# Mutating a minibinder against an LTXXQ motif family protein

The target is an LTXXQ motif family protein from Anaerospora hongkongensis.

Target sequence: MLVCLALLACTAVLAKSPDLWQITPEQKQSMQITLQKANEQIRQIKENDPHPAGAIHRRDEAKAIQSVRLTAIQEILNTMPPQQQTAWSEFLTQGKENRKSLMQELNLSQQQKLKLLSILENAKAAAWEAAADPALTVEDIQKHLRQQNQLAASQIRTILKPNQLNKYDNWKQNHGKIFWLL

Starting binder: DDDDDLDDDDLDDFLSDDNWDKFTAETYALAPLLYLLMKSSGVVFSGDGDDFDDTMAELDRFFSRVLGISS

Predicted starting complex, target first:
Amino acid sequence: MLVCLALLACTAVLAKSPDLWQITPEQKQSMQITLQKANEQIRQIKENDPHPAGAIHRRDEAKAIQSVRLTAIQEILNTMPPQQQTAWSEFLTQGKENRKSLMQELNLSQQQKLKLLSILENAKAAAWEAAADPALTVEDIQKHLRQQNQLAASQIRTILKPNQLNKYDNWKQNHGKIFWLL
Amino acid sequence: DDDDDLDDDDLDDFLSDDNWDKFTAETYALAPLLYLLMKSSGVVFSGDGDDFDDTMAELDRFFSRVLGISS
């Protein structure tokens, strides 16, 4: 019995190498529950803001929403097998360096940064709602994300000055599209 | 417009490199999740469509390389 269990464990590990970046139905359900909980907390933050137009309230709201999302992401990451965690962490590490490079290149004003945060928040809210919705097919999710990516990209272009647009477009050609994603 | 009334010190702190990193990090953290949802459902990433399709194909190449599998 123990020898058979040990052989099954070895076989299972070896058999999973080609499919390491797939999720089980249980992982998918757990991730969607975590996202649904985060989206509800964000909805409550937005509904409980008694001064929705004030800049101080927008700052505090943005920080509260950020905390909820980062906590949810960390929770999801902690449930992943170690190889998936490593791949996810490598993506985030390379993304951080590329985002830093882009921000240094653009040298955005404070007003441009505030507008960009609003554009990103709208796109993130839509993406998080789609990812959390068990009623959506993968095709539905792709359609929603494509539409939001096109909208956000168009909005970003409207806040940049002509020289910044040239730098933005050149930067994207040199760094690949995945490291400038919303 | 209340956004114009913020003190420069308050706005500098809010938009500091550390806070900016956190805002953008959460944006990028969703991409692997969306990739996982699509990949596990059998989506094929061709990259022959619009910018979104190209982005998804590039994500597929990235994670395939990091995990040591062919895409």
């Amino acid at each position: 019995m123990l020898v058979c269990l040990a052989l099954l464990a070895c076989t299972a590990v070896l058999a999973k190498s080609p499919d390491l970046w797939q999720i089980t139905p249980e992982q998918k359900q757990s991730m969607q529950i975590t996202l649904q909980k985060a989206n509800e907390q964000i909805r409550q933050i937005k509904e409980n803001d008694p001064h929705p137009a004030g800049a101080i309230h927008r700052r505090d709201e943005a920080k509260a929403i950020q905390s909820v999302r980062l906590t949810a992401i960390q929770e999801i990451l902690n449930t992943m097998p170690p190889q998936q965690q490593t791949a996810w962490s490598e993506f985030l590490t390379q993304g951080k360096e590329n985002r830093k490079s882009l921000m240094q290149e653009l040298n955005l004003s404070q007003q441009q940064k505030l507008k960009l945060l609003s554009i990103l928040e709208n796109a993130k809210a839509a993406a998080w709602e789609a990812a959390a919705d068990p009623a959506l097919t993968v095709e539905d999710i792709q359609k929603h994300l494509r539409q939001q990516n096109q909208l956000a990209a168009s909005q970003i272009r409207t806040i940049l000055k002509p020289n910044q647009l040239n730098k933005y477009d050149n930067w994207k050609q040199n760094h690949g599209k995945i490291f400038w994603l919303l | 417009d209340d956004d114009d009334d913020l003190d420069d010190d308050d706005l500098d702190d809010f938009l500091s490199d550390d806070n900016w990193d956190k805002f953008t990090a959460e944006t990028y953290a969703l991409a692997p999740l969306l990739y996982l949802l699509m990949k596990s459902s059998g989506v094929v990433f061709s990259g022959d469509g619009d910018d979104f399709d190209d982005t998804m194909a590039e994500l597929d190449r990235f994670f395939s390389r990091v995990l040591g599998i062919s895409s």

Nothing here is measured: all structures and effects on binding are computed predictions.

1. Will the target be bound less tightly after E26L+L59N? No, predicted binding is about the same, and the starting design remains the current lead. In binder helix 2, L26 still packs against target Q66, R69 and L70 but loses glutamate's salt bridges to R69 and K124. In helix 3, N59 only grazes target F91 and I178. New packing elsewhere on target W180 may compensate.

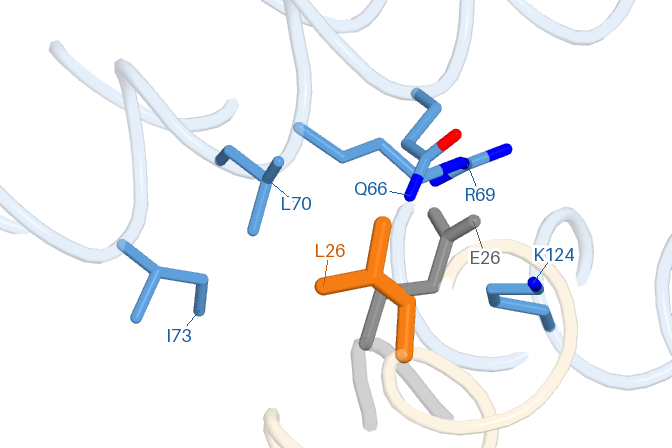
E26L beside target Q66, R69, L70 and K124, with the old side chain gray, the new one orange and target residues blue. Throughout, dashed lines are the polar contacts of just the one model drawn; some don't hold up in repeat predictions, and the text doesn't count them.

2. Does D2F+L15W+K22I+M38S do anything to binding? Yes, it weakens predicted binding. In helix 1, the bulky W15 trades target Q110 and L114 for L117. Binder I22 loses target L70, and the short S38 hydrogen-bonds to target Q142 but no longer reaches V138. Lost hydrophobic packing is a plausible cause.

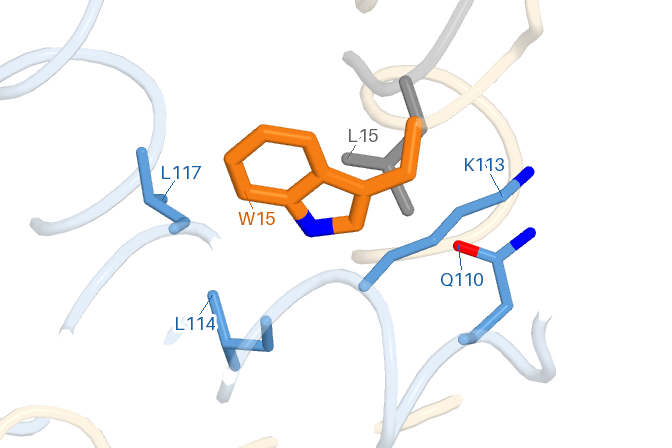
L15W with target Q110, K113, L114 and L117.

3. Is L33E+L34Y+D53W+D54W likely to hurt the interaction? Yes, it is predicted to hurt, and the pose shifts. Binder L33 sits among target M31, L35, I76 and W88. Glutamate keeps only M31 of these while hydrogen-bonding to W128, and its charge probably suits this greasy pocket poorly. The helix 3 tryptophans also forfeit salt bridges to target R146 and K177.

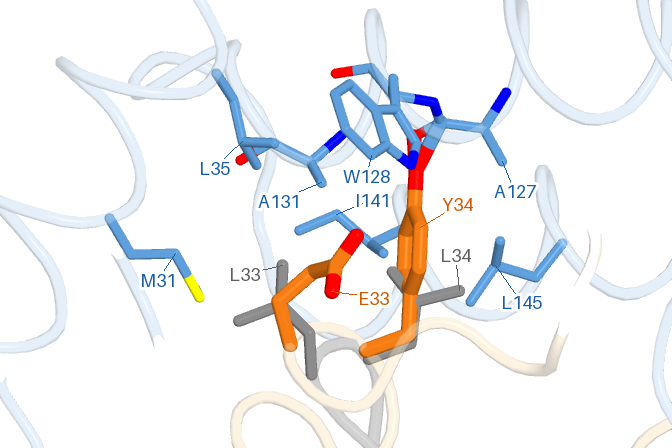
L34Y and L33E with target M31, L35, W128 and L145.

4. Would you expect A31M+Y35R+F62H+F63H to help the binder engage? No, it is expected to hinder engagement. In helix 3, H62 loses target Q94 and I178, and H63 loses target F91. The smaller, more polar histidines probably cover this surface less well than phenylalanines, though the trial does not isolate them.

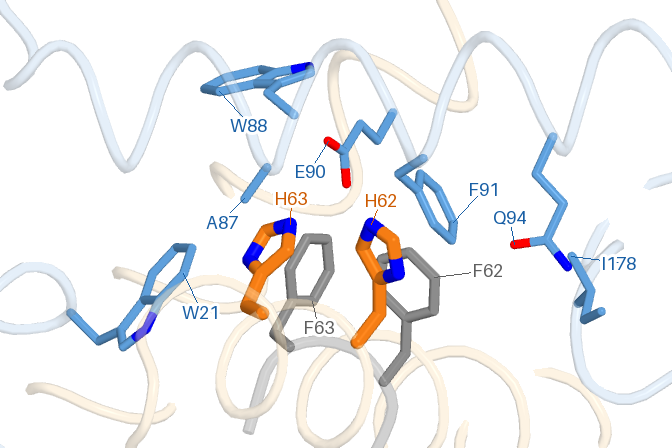
F62H and F63H with target W21, A87, E90 and F91.

5. Does D3F+W20L+A25E+S41A deserve priority? Yes, predicted binding rises, and this becomes the current lead. Where the binder's N-terminal D3 has no lasting partner, F3 lies against target R58 and L114, which may supply the gain. The smaller L20 keeps target K113 and L117 but gives up M103 and L116. Contacts at binder positions 25 and 41 hardly change.

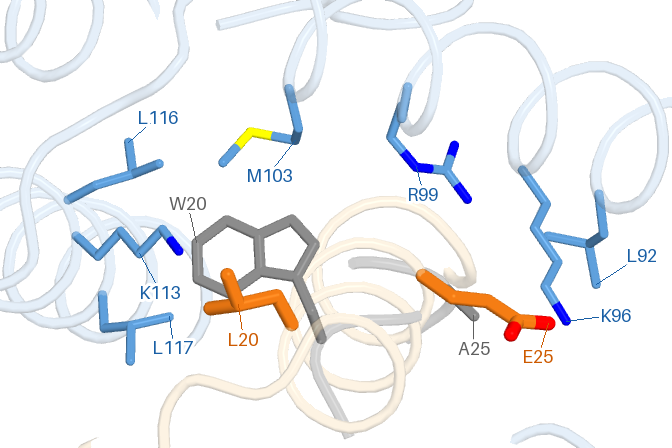
W20L and A25E with target L92, R99, K113 and L117.

6. Will the target be held less tightly after D12L+L33N+L36I+F52L? Yes, far less tightly in the prediction, with a shifted pose. Binder L12 cannot keep the hydrogen bond to target Q110, and polar N33 loses target L35. Although binder I36 and L52 find new partners, the result again suggests that position 33 needs a hydrophobic side chain.

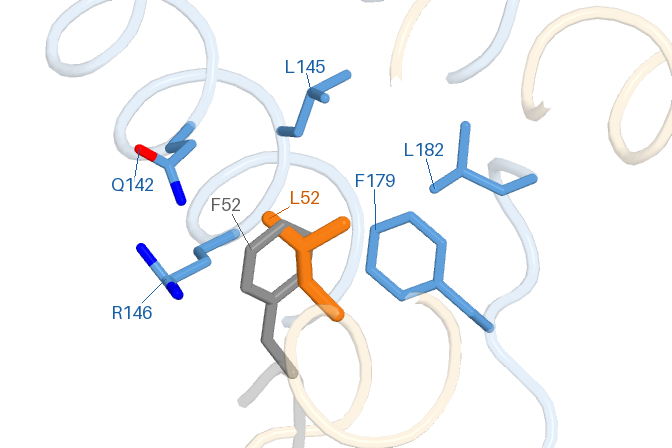
F52L with target Q142, L145, R146 and F179, the old binder laid onto the new pose.

7. Does N19F+A29G+K39R+D51E change binding at all? Yes, it strengthens modelled binding and becomes the current lead. Early in helix 2, F19 rests against target A62, K63 and Q66, a patch asparagine hardly reaches, and its backbone hydrogen-bonds to Q66. Binder R39 adds a salt bridge to target D19, while E51 switches its bridge from target K177 to K172. The added ring and charge pair may both contribute.

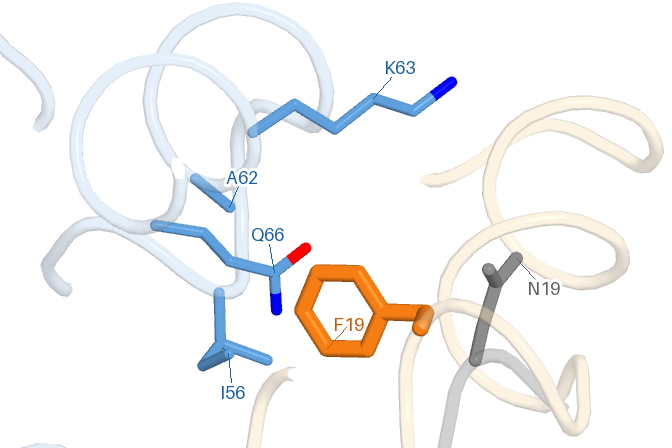
N19F with target A62, K63 and Q66.

8. Is F3Y+L6G+F14Q+D21Q likely to harm the interaction? Yes, the predicted harm is large. Binder Y3 and G6 lose their hold on the target patch formed by H57, L114, K115 and S118, and Q14 retains only target R59. Release of the N-terminal loop, perhaps encouraged by flexible glycine, is a likely explanation.

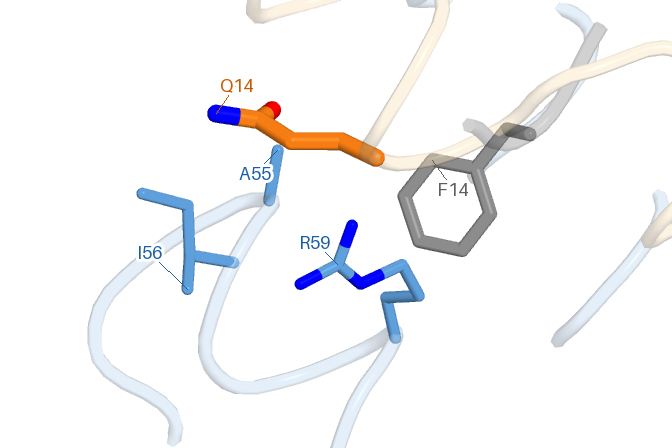
F14Q with target A55, I56 and R59, the old binder laid onto the new pose.

9. Would you expect D1S+L15Y+F19N+R39Y to improve engagement? No, predicted engagement is far worse, and the binder cannot be placed reliably. The mutations remove L15 from target Q110 and K113, the F19 ring from target A62 and K63, and the charge that pairs with target D19. Without trustworthy new contacts, the cause stays open.

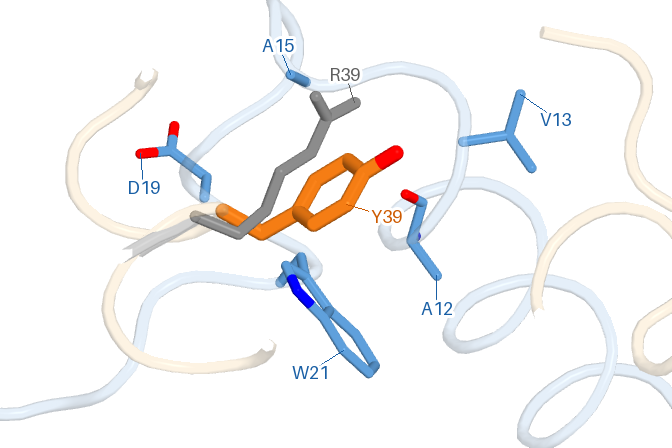
R39Y with target A15, D19 and W21.

10. Should F14L+L37R be prioritized when choosing binders to make? Yes, computed binding improves, making this the current lead. In helix 2, R37 replaces leucine's packing on target K28 with hydrogen bonds to target Q32 and the A131 backbone. L14 keeps target R59 but sheds I56, R58, A62 and L114. The long, polar arginine seems the likelier contributor, although neither mutation is tested alone.

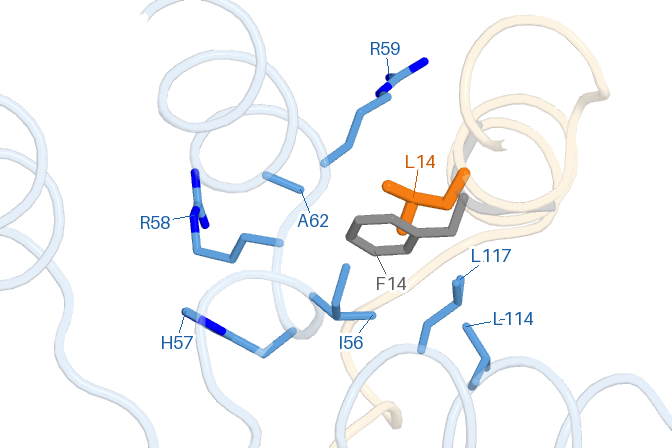
F14L with target I56, R58, R59, A62 and L114.

11. Will binding be looser after L11V+L15E+L36F+R37Q? Yes, it is predicted to be much looser. In helix 1, both V11 and E15 let go of target L114. Binder Q37 touches target I23 but lacks arginine's hydrogen bonds, while F36 trades target I23 for M80 and Q84. Losses on both helices probably add up.

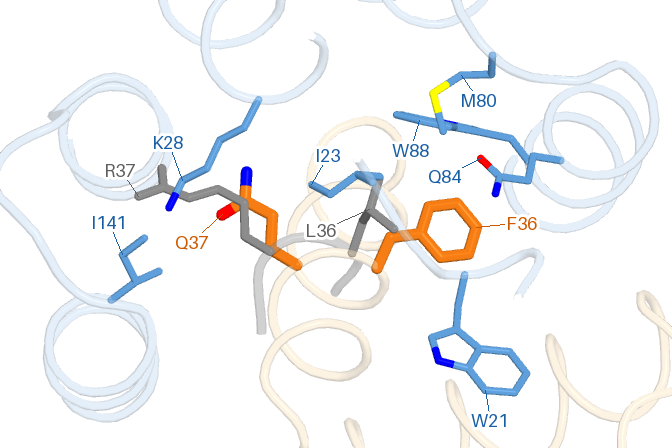
R37Q and L36F with target W21, I23, M80 and Q84.

12. Is L59I+S71E likely to damage the interaction? No, the prediction is about the same, so the current lead stays. Binder I59 preserves hydrophobic packing on target F91 and adds L181, as suits a conservative swap. The binder's last residue has no stable contact as either serine or glutamate.

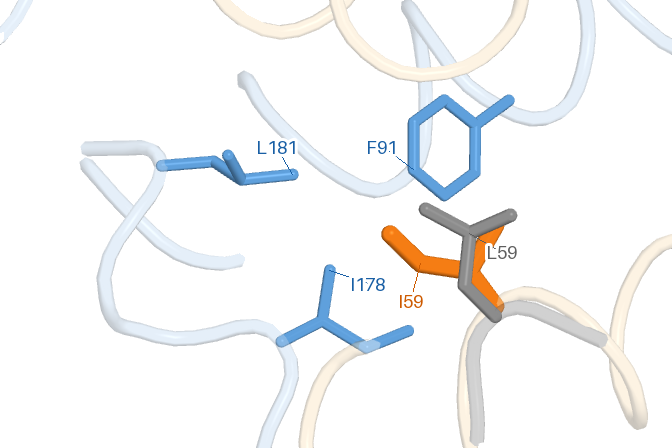
L59I with target F91, I178 and L181.

13. Would you expect F19L+Y28E+R39V+F63H to help? No, predicted binding is far worse, with no dependable pose. In the current lead, Y28 nestles among target F91, L92, G95, I178 and L181 and hydrogen-bonds to the I178 backbone. A charge there is probably costly, but the binder also loses two phenylalanines and its bridge to target D19.

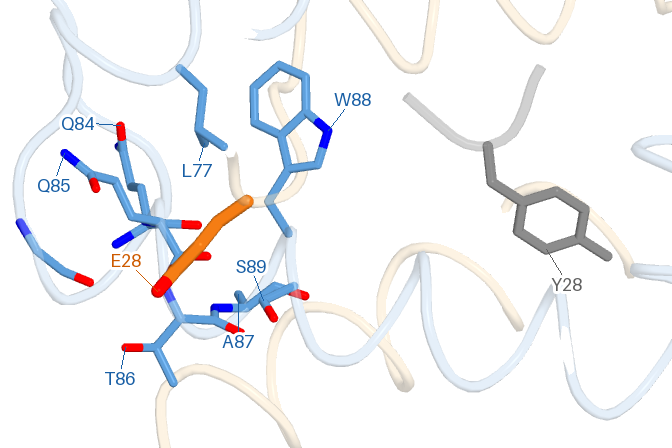
Y28E with target Q84, A87 and W88, the variant laid onto the earlier design's pose.

14. Is there reason to prioritize E25A+R39K? Not particularly: predicted binding is essentially unchanged, and the current lead is kept. Both mutations restore starting residues, removing salt bridges to target K96 and D19, while K39 leans on target W21. These bridges appear dispensable, so the gain in trial 7 may owe little to binder R39.

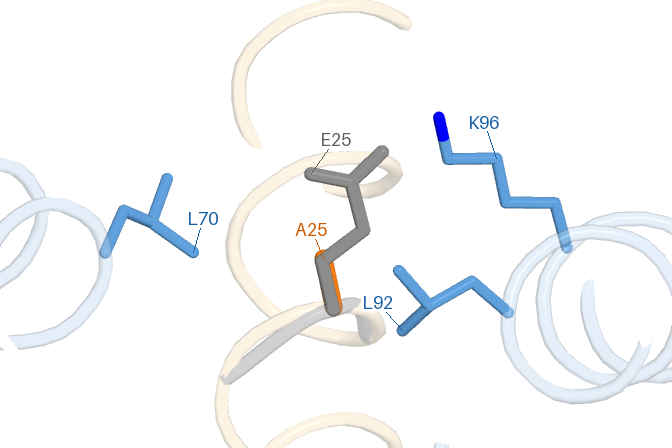
E25A with target L70, L92 and K96.

15. Will the target be bound less tightly after F19N+K22A+E25Q+T55S? Yes, modelled binding weakens. Binder N19 only brushes target Q66, and A22 loses target L70. S55 keeps a hydrogen bond to the target K177 backbone but leaves W180. Since trial 14 tolerates losing the E25 salt bridge, reduced packing, particularly at position 19, is the likelier cause.

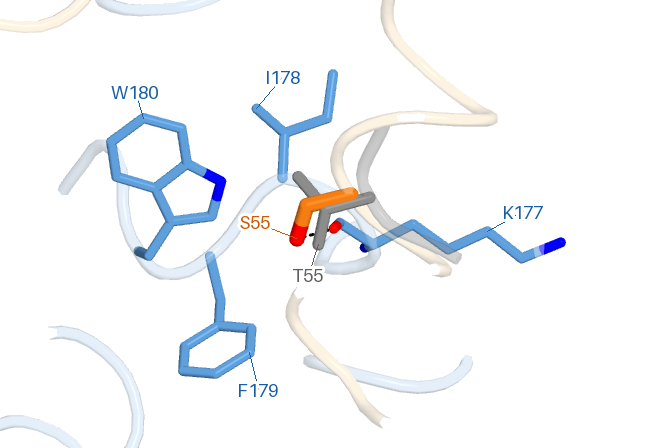
T55S with target K177, I178 and W180.

16. Does D2M+E25N+E26N+V66T affect binding at all? Yes, it greatly weakens predicted binding. Binder N26 still touches target R69 and L70 but loses salt bridges to R69 and K124 and hydrogen bonds to Q66 and W128. Trial 1 tolerates leucine here, so lost charge alone is an incomplete explanation. The N-terminal loop also slips off target L114 and K115 as M2 finds new partners, which may contribute.

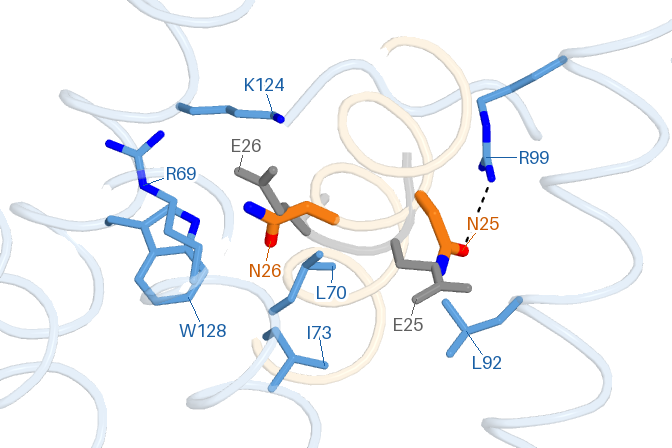
E26N and E25N with target R69, L70, L92 and K124.

The best design comes from trial 10 and is predicted to bind far better than the start. It carries D3F+F14L+N19F+W20L+A25E+A29G+L37R+K39R+S41A+D51E.

Final binder: DDFDDLDDDDLDDLLSDDFLDKFTEETYGLAPLLYLRMRSAGVVFSGDGDEFDDTMAELDRFFSRVLGISS

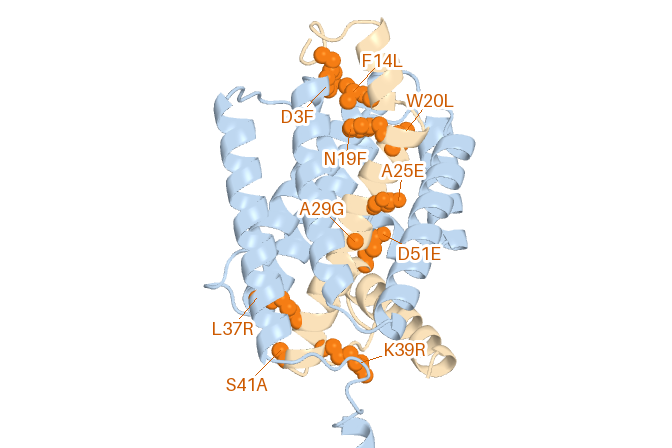
The final complex, with the target pale blue, the binder pale orange and side chains that differ from the start as orange spheres.

What does this target want from a binder? Because mutations come in groups, preferences at single positions are inferences. The predictions favor a largely hydrophobic face on helix 2: phenylalanine at 19 against target A62 and K63, tyrosine at 28 beside target F91 and I178, and leucine at 33 among target M31, L35 and W88. They also favor arginine at 37, hydrogen-bonding to target Q32 and A131. On either side, binder F3, L6, L11 and L15 cover the region around target L114, while binder F62 and F63 cover target F91.

Binder positions 25, 59 and 71 appear more forgiving, and 39 accepts lysine or arginine. The predictions argue against polar or charged replacements at 28 and 33, histidines at 62 and 63, aromatic or acidic residues at 15, smaller residues at 19, and changes that release the N-terminal loop.